# A nanobody against a DUF1934 family protein

The starting design was a nanobody of 120 residues, which sat with all three CDR loops and part of its framework against a DUF1934 family protein from Carnobacteriaceae. Nothing here was measured: the structures were predicted, and every judgment of binding was inferred from them.

The target sequence, possibly one domain of the protein: MRKVKINFISTIKQENVLKVKKEYIGHLIEKNHCYYLRYKDAEYGKVTVKYDKVTHTITCLWENHHVKRMVFSMEYVTEMLYQLPQSHLLLDVHTMMLNVDIFEDLLKKIVFAYQLKEKDDIFGEYTIQYDIRPC

The starting nanobody: QVQLQESGGGLVQAGGSLRLSCAASGSIDSGYAMDWDRQAPGKQRELVATILGFGFRYYADSVKGRFTISRDNAKNTVYLQMNSLKPEDTAVYYCNANRVNSDDSIEVYWGQGTQVTVSS

A model of the two together, with the target as the first chain:
Amino acid sequence: MRKVKINFISTIKQENVLKVKKEYIGHLIEKNHCYYLRYKDAEYGKVTVKYDKVTHTITCLWENHHVKRMVFSMEYVTEMLYQLPQSHLLLDVHTMMLNVDIFEDLLKKIVFAYQLKEKDDIFGEYTIQYDIRPC
Amino acid sequence: QVQLQESGGGLVQAGGSLRLSCAASGSIDSGYAMDWDRQAPGKQRELVATILGFGFRYYADSVKGRFTISRDNAKNTVYLQMNSLKPEDTAVYYCNANRVNSDDSIEVYWGQGTQVTVSS
């Protein structure tokens, strides 16, 4: 387990472009061919970002979010469950780009882009970037 | 505690427009989703639109292309712009603010509703 400084950038393109930038102090864990990035967000609680080197997939888990889990894969479409007060939405996650930079066994950067769809309707395009450095 | 106040309802002719507002008192961060639901007489309440604090927006099929949800975080206010209104849109429109907790329970605050009536 290693203490890290995390720069997070999210770009959201629906009707308008919104960019969110945040900085965190968290931990990087390497276990069983996976990297786990863990931090706390003031609004979403505990966040885990898992990169699986074997499958080339990203799994995101949020403690306090209407979406508890998302999986990103260039090989197949995944599903996202959005919680509503009395129901839920199932949206398809289409990963368009997934790049991971590892230098000397340290996870340095994760960048991925995806579209959320319901059937043929595209709800938006998202780009997520993590820059990670020891601290 | 969160209290919600809807406004902007009324009577409008088919093809017309209305803008609903929902102002939240208390602390609403971007972890809260803001929803518009509606309930027509004799029908169950249905989701119309939702917006999360980071701009995720979803619309029911019956209103896609006609309704737009937006959020002003500085004013703690969510809006529903309703264009090309049809008699089928006649309902009480309810605002809610909701957040998912770590135990998967959902914290929900409802407004009292505003009547929208669309005449032919």
């Amino acid at each position: 387990m290693r203490k890290v400084k995390i720069n997070f950038i999210s770009t959201i393109k629906q009707e308008n472009v919104l960019k969110v930038k945040k900085e965190y102090i968290g931990h990087l864990i390497e276990k069983n061919h996976c990297y786990y990035l863990r931090y706390k967000d003031a609004e979403y609680g505990k966040v885990t970002v898992k990169y699986d080197k074997v499958t080339h997939t990203i799994t995101c888990l949020w403690e306090n979010h209407h979406v508890k889990r998302m999986v990103f894969s260039m090989e197949y479409v995944t599903e996202m469950l959005y919680q509503l007060p009395q129901s839920h939405l199932l949206l398809d996650v289409h990963t368009m780009m997934l790049n991971v930079d590892i230098f000397e066994d340290l996870l340095k950067k994760i960048v991925f882009a995806y579209q959320l769809k319901e059937k043929d309707d595209i709800f938006g395009e998202y780009t997520i970037q993590y820059d990670i450095r020891p601290c | 505690q969160v209290q919600l106040q809807e406004s902007g309802g009324g009577l409008v002719q088919a093809g017309g427009s209305l803008r609903l507002s929902c102002a939240a008192s208390g602390s609403i961060d971007s972890g809260y989703a803001m929803d518009w639901d509606r309930q027509a007489p004799g029908k169950q309440r249905e989701l119309v639109a939702t917006i999360l604090g980071f701009g995720f927006r979803y619309y029911a099929d019956s209103v896609k292309g006609r309704f737009t949800i937006s959020r002003d975080n500085a004013k703690n206010t969510v809006y529903l712009q309703m264009n090309s209104l049809k008699p089928e849109d006649t309902a009480v429109y309810y605002c809610n603010a909701n957040r998912v907790n770590s135990d998967d329970s959902i914290e929900v605050y409802w407004g009292q509703g505003t009547q929208v009536t669309v005449s032919s």

Numbering runs sequentially along each chain and follows no antibody scheme.

The binder's CDR2 lay on the target's strands, with Phe56 against Tyr82, Leu91 and Leu116, and Tyr58 against Leu89, Glu118 and Phe123. CDR3 followed the target loop from Glu63 to Lys68 and also covered Pro85, while CDR1 approached the target's Glu43. The binder's Arg57 paired with Glu15, and its framework Lys64 with Glu118 and Asp121.

Each step applied one or more mutations to the current lead, the best design up to that point, and was judged against it.

## CDR3 at His66 and CDR2 on the strands

Step 1, N98S, ranked worse than the starting design. The binder's Asn98 had hydrogen-bonded to the target's His66, including through the backbone, and rested against Pro85. Serine kept all of this, and the binder's Trp110 even picked up the target's Gln86. The contacts therefore did not explain the drop, though the longer amide may simply have fitted better. Asn98 stayed.

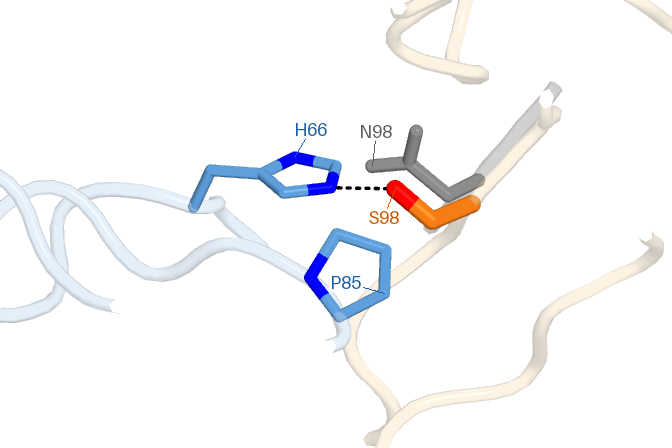
N98S beside the target's His66 and Pro85, with the old side chain in gray, the new one in orange and target residues in blue. The close-ups each come from a single predicted structure, whose polar contacts are dashed; the text goes by what most predictions agree on, which may be fewer bonds.

In step 2, F56Q+V100L+S102K was predicted to be very harmful, and the complex could no longer be modelled with confidence. Phe56 had sat among the target's Tyr82, Leu91 and Leu116, Val100 against His65, His66 and Gln83, and Ser102 by Glu63 and Asn64. Putting a polar amide in place of a ring on a hydrophobic patch was a plausible cause, but it could not be separated from the other mutations. None was kept.

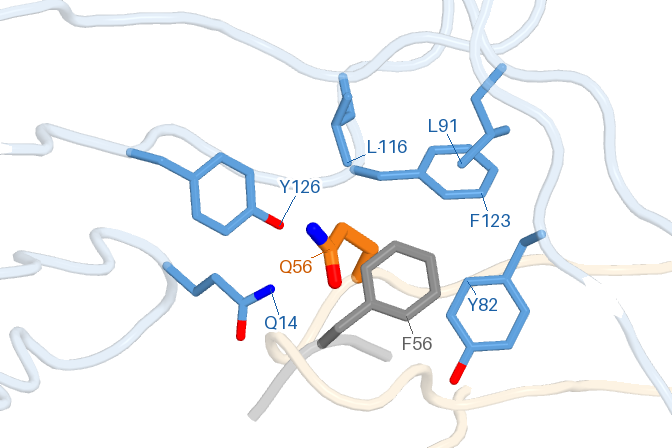
F56Q with the target's Tyr82, Leu91, Leu116 and their neighbours.

With D29P+L52A+S102K in step 3, predicted affinity was higher. The binder's Asp29 had been close to the target's Glu43, like charge beside like charge; proline removed that pairing without making a steady contact of its own. Leu52 had only grazed Tyr44, His65, His66 and Tyr82, whereas the smaller alanine settled against Tyr82. Lys102 kept serine's contact with Glu63 and backbone hydrogen bond to Asn64, and added a salt bridge to Glu63. Any of these could have contributed, and all three were carried into the new lead.

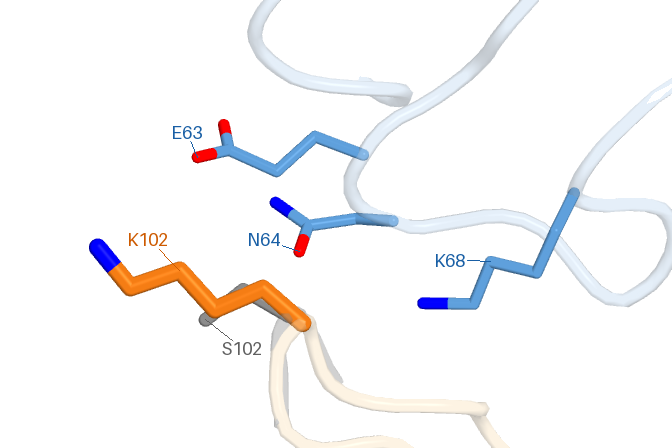
S102K near the target's Glu63, Asn64 and Lys68.

Step 4 made F56Y alone, and the modelled interaction got much weaker. In the current lead, Phe56 touched the target's Tyr82, Leu89, Leu91 and Leu116. Tyrosine held on to Tyr82 and Leu116 and reached Tyr126, but lost Leu89 and Leu91. Elsewhere, the binder's Phe54 gained a backbone hydrogen bond to Tyr44, and Ser30 lost its bond to Glu43. A hydroxyl is costly to bury without a partner, so the patch appeared to prefer a wholly nonpolar ring, which also fitted the glutamine result. Phe56 was retained.

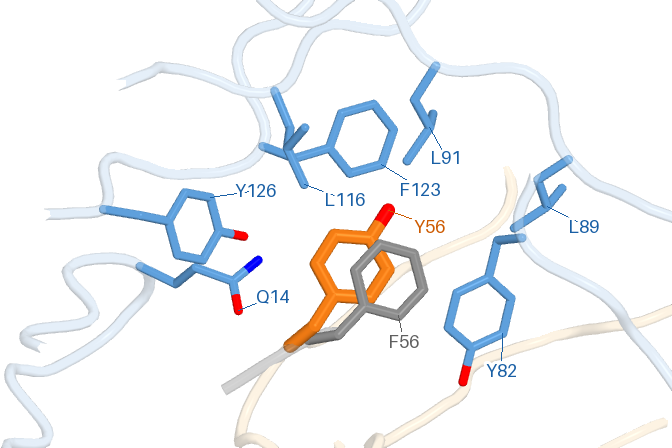
F56Y among the target's Tyr82, Leu89, Leu91, Leu116 and Tyr126.

N98G, in step 5, ranked far worse and gave no reliable binding arrangement. Glycine removed the side chain that had met the target's His66 and Pro85, and it probably loosened the base of CDR3 too. Asparagine, serine and glycine together suggested that the position suffered more as its side chain shrank. The lead was unchanged.

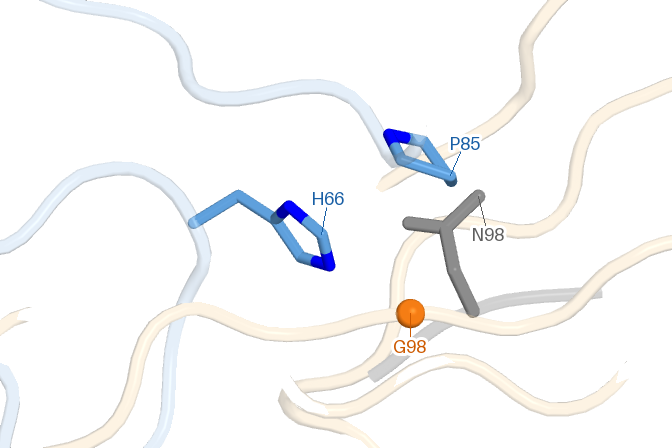
N98G next to the target's His66 and Pro85.

## CDR1 and CDR2 around Glu43 and Tyr44

Step 6 introduced S30Y, and the result was expected to be a stronger binder. Ser30 had touched and hydrogen-bonded to the target's Glu43 alone. Tyrosine lay along Lys22, Asp41, Glu43 and Tyr44, hydrogen-bonded to Lys22 and Asp41, and made a backbone hydrogen bond to Tyr44. Around it, the binder's Pro29 came to rest on Glu43, and Arg99 engaged that residue through both a salt bridge and a bond to its backbone. A broad ring with a polar tip seemed well matched to a surface that mixed aromatic and charged groups. This design became the current lead.

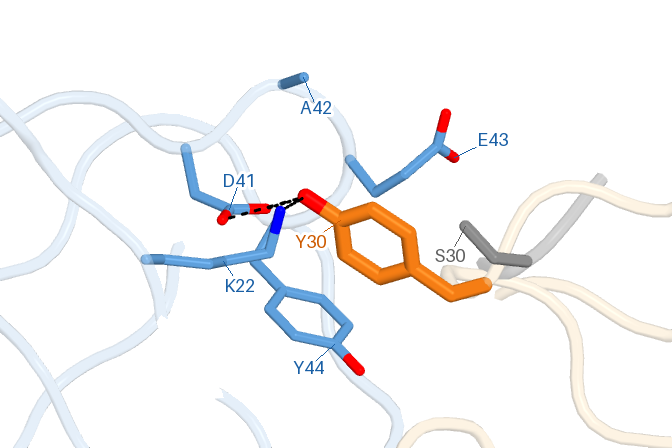
S30Y with the target's Lys22, Asp41, Glu43 and Tyr44.

Step 7, A33P+T50N+G53D, was predicted to be severely harmful, leaving the nanobody's placement uncertain. Ala33 had leaned on the target's His66, while Thr50 and Gly53 had only brushed Tyr82 and Tyr44, respectively. Proline could have strained the backbone, and the new polar groups may have sat poorly beside those rings, but no single mutation could be blamed. All three were dropped.

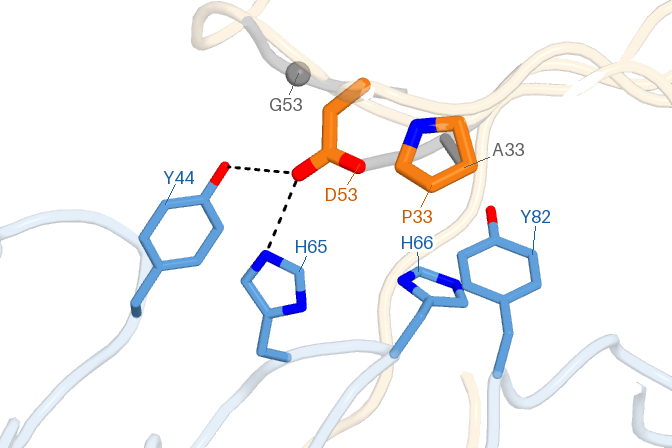
A33P and G53D near the target's Tyr44, His65, His66 and Tyr82.

For G31R+G55V+V100S in step 8, predicted affinity was far lower, again without a trustworthy model of the complex. Gly31 had lain at the fringe of the target's Glu43, Tyr44 and His66, and Gly55 at the fringe of Ile12, Gln14 and Leu18. Val100 had pressed against His65 and His66. Bulky replacements for the glycines may have crowded the loops, or serine may have given up useful nonpolar contact; this step could not distinguish the two. The lead stayed as it was.

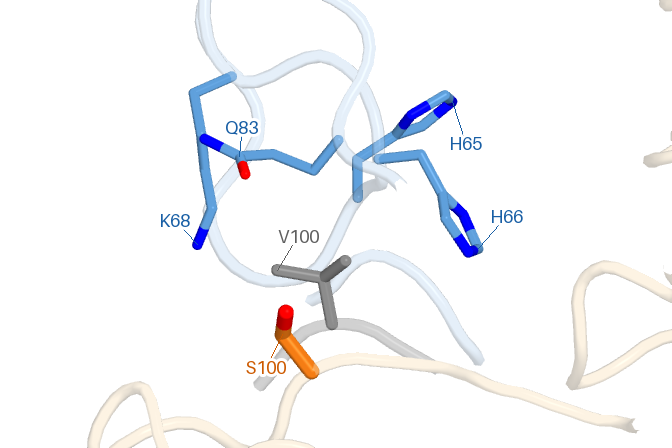
V100S, with the variant laid onto the earlier design's pose, beside the target's His65, His66, Lys68 and Gln83.

Step 9 was Y30F, which ranked worse. Phenylalanine still touched the target's Glu43 and Tyr44, but lost Lys22, Asp41 and the hydrogen bonds Tyr30 had made. The binder's Gly31 gained a backbone bond to Glu43, while Pro29's contact and Arg99's salt bridge with that residue disappeared. Since the two side chains differ only by a hydroxyl, that group probably anchored this corner. Tyr30 remained.

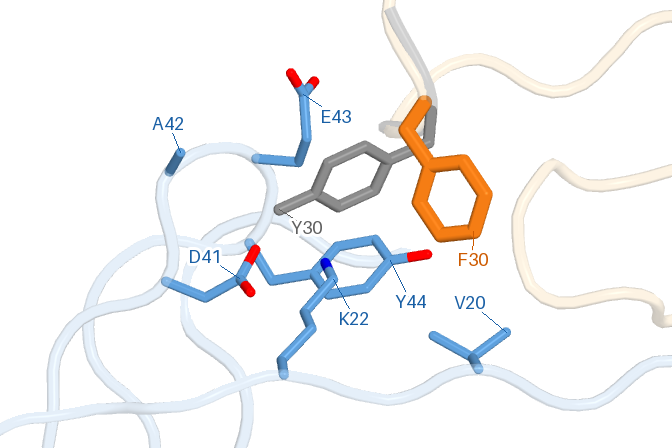
Y30F facing the target's Lys22, Asp41, Glu43 and Tyr44.

## CDR3 at Pro85 and Lys68

I106D, in step 10, was predicted to be harmless, ranking about level with the current lead. Ile106 had rested on the target's Pro85, whereas aspartate only skimmed Gln83. The binder's Val100 gained a backbone-to-backbone hydrogen bond with His65, and both Asn101 and Asp104 lost their bonds to Lys68. Either these changes offset one another or the contacts mattered little. With nothing gained, Ile106 was kept.

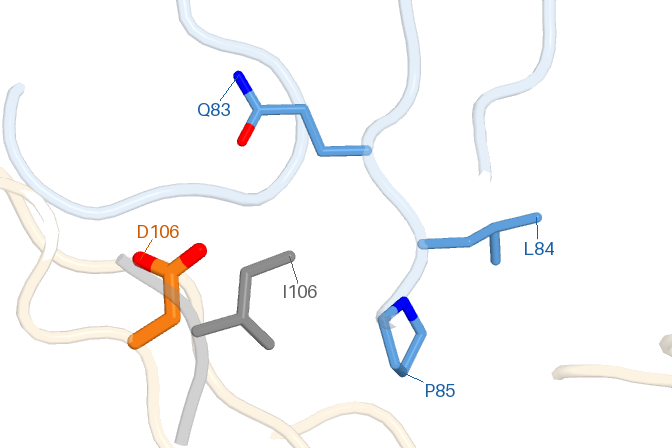
I106D beside the target's Gln83, Leu84 and Pro85.

Step 11 made D104E, and the modelled interaction got weaker. Asp104 had formed a salt bridge with the target's Lys68, but glutamate, with the same charge and one more carbon, hardly met it. The binder's Tyr59 also stopped packing against Glu15. The longer side chain may have misplaced the charge, although the same bridge had vanished without cost in the previous step, so its loss was an incomplete explanation. Asp104 stayed.

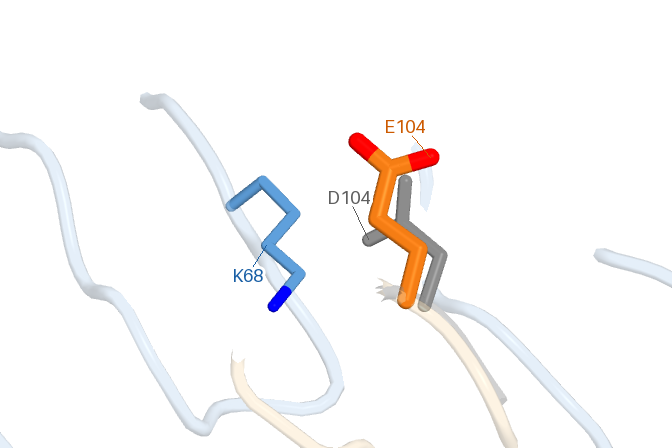
D104E and the target's Lys68.

## CDR2 beside Tyr82

F54W, in step 12, was predicted to be helpful. Phe54 had lain against the target's Val20 and Tyr44; tryptophan instead sat among His65, Tyr82 and Tyr126. The binder's Phe56 also gained contact with Met80, Tyr58 with Leu91, and Lys64 packed against Asp121. The larger indole apparently found a better seat among the target's rings and let its neighbours close in. Trp54 was carried into the new lead.

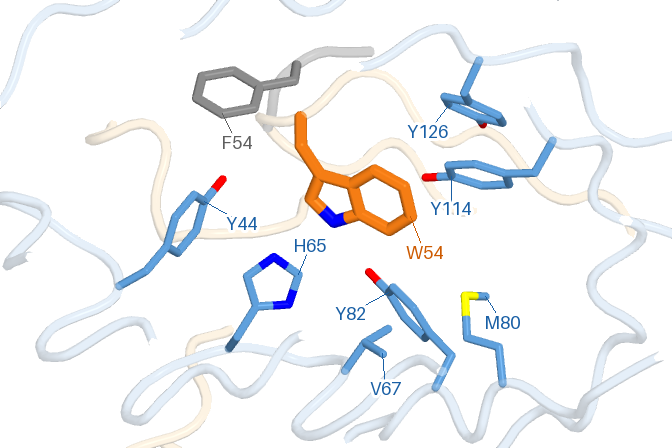
F54W with the target's Tyr44, His65, Tyr82, Tyr126 and nearby residues.

With A52F in step 13, the design was expected to be a much weaker binder. Ala52 made only light contact with the target's Tyr82 in the current lead, while phenylalanine pressed against Tyr44, His65, His66 and Tyr82. But the binder's Trp54 left His65 and Tyr82 for Val20, and Tyr30 lost its backbone bond to Tyr44. The new ring seemed to compete for the space tryptophan used, so its own contacts came at its neighbours' expense. Alanine was retained.

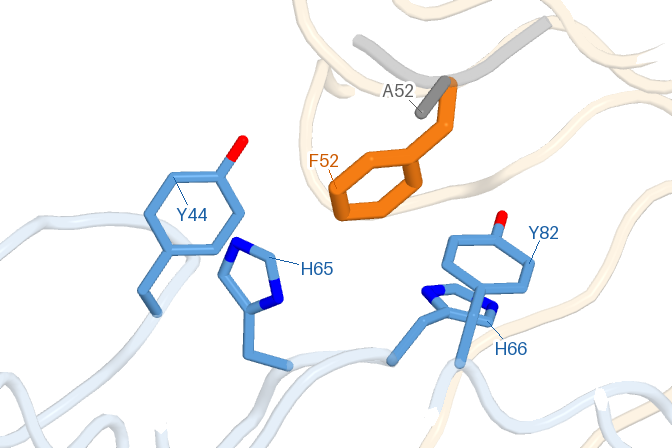
A52F among the target's Tyr44, His65, His66 and Tyr82.

## The loops at Glu43 and Glu63

In step 14, Y30H lowered predicted affinity. Histidine touched only the target's Glu43, giving up tyrosine's contacts with Lys22, Asp41 and Tyr44. The binder's Pro29 contact and Arg99 salt bridge at Glu43 went too, as did Arg57's packing on Glu15. Histidine is both aromatic and polar, but it was probably too short to reach the partners of the tyrosine hydroxyl. Tyr30 stayed.

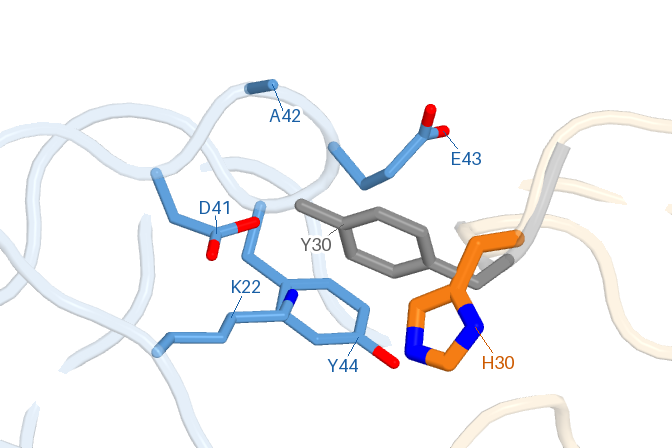
Y30H near the target's Lys22, Asp41, Glu43 and Tyr44.

Step 15, G31S, left the ranking essentially unchanged. Where glycine had scarcely touched the target, serine hydrogen-bonded to Glu43 and packed against Glu43 and Tyr44. The binder's Ala52, Phe56 and Val100 also made new contacts. However, its Arg99 lost both bonds to Glu43, and its Lys64 lost the salt bridge to Glu118. This looked like a trade, with one partner for Glu43 replacing another, and the lead kept Gly31.

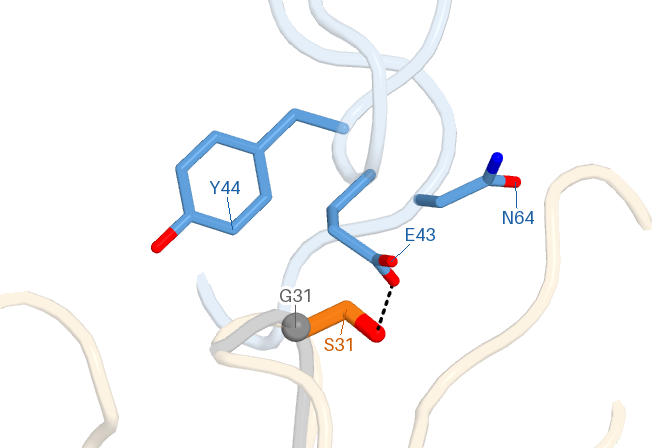
G31S beside the target's Glu43, Tyr44 and Asn64.

P29S ranked worse in step 16. Serine kept proline's contact with the target's Glu43 and added a hydrogen bond, so the local contacts did not account for the result. Farther away, the binder's Arg57 exchanged its backbone bond to Gln14 for another hydrogen bond and stopped packing on Glu15, while Tyr59 lost its bond to Glu15. Proline's rigidity may have helped hold CDR1 in shape. It was kept.

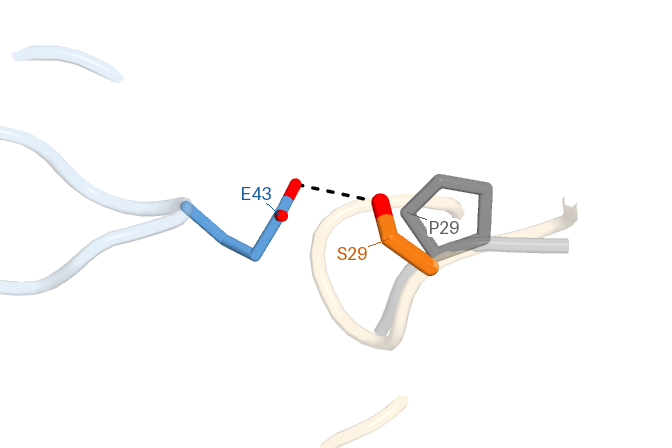
P29S next to the target's Glu43.

Step 17 made K102T, and predicted affinity stayed about the same. Threonine lost lysine's salt bridge to the target's Glu63, but kept the packing there and the backbone bond to Asn64, and added a further hydrogen bond to Asn64. The binder's Trp54 gained Leu116, and Phe56 gained Leu89. A positive charge thus seemed optional at this position. Lys102 remained in the lead.

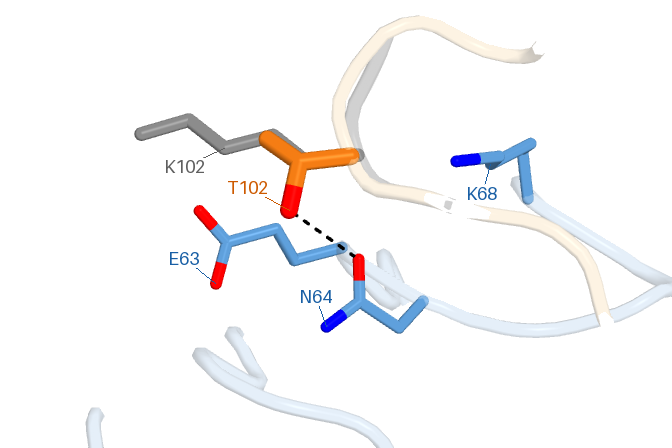
K102T with the target's Glu63, Asn64 and Lys68.

## The whole interface

The best design overall came from step 12 and carried D29P+S30Y+L52A+F54W+S102K. It ranked far better than the start, and its interface was predicted with confidence.

Its sequence: QVQLQESGGGLVQAGGSLRLSCAASGSIPYGYAMDWDRQAPGKQRELVATIAGWGFRYYADSVKGRFTISRDNAKNTVYLQMNSLKPEDTAVYYCNANRVNKDDSIEVYWGQGTQVTVSS

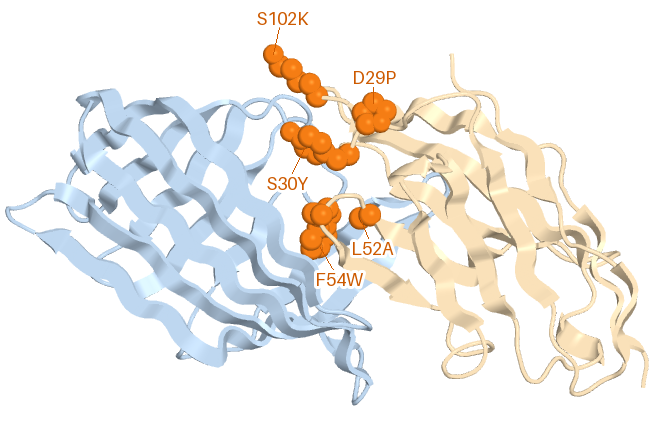
The whole final complex, with the target in pale blue, the binder in pale orange and the side chains that differ from the start as orange spheres.

The predictions favored an aromatic CDR2 on the target's strands. Binder position 56 preferred phenylalanine against Tyr82, Leu91 and Leu116, and position 54 preferred tryptophan among His65, Tyr82 and Tyr126, with a small residue at 52 leaving it room. In CDR1 they favored proline at 29 and a tyrosine at 30, long enough to hydrogen-bond to the target's Lys22 and Asp41. In CDR3 they favored asparagine at 98 against His66, and aspartate over glutamate at 104. The binder's Arg57, Tyr58 and Lys64 also lay in the interface but were never varied, while positions 31, 102 and 106 each tolerated a polar substitute.

The predictions argued against a hydroxyl at 56, a bulky ring at 52, a shorter side chain at 98, and rings at 30 that lacked tyrosine's polar tip. Above all, they favored side chains that fitted alongside their neighbours, since a residue could gain contacts while the modelled interaction as a whole got weaker.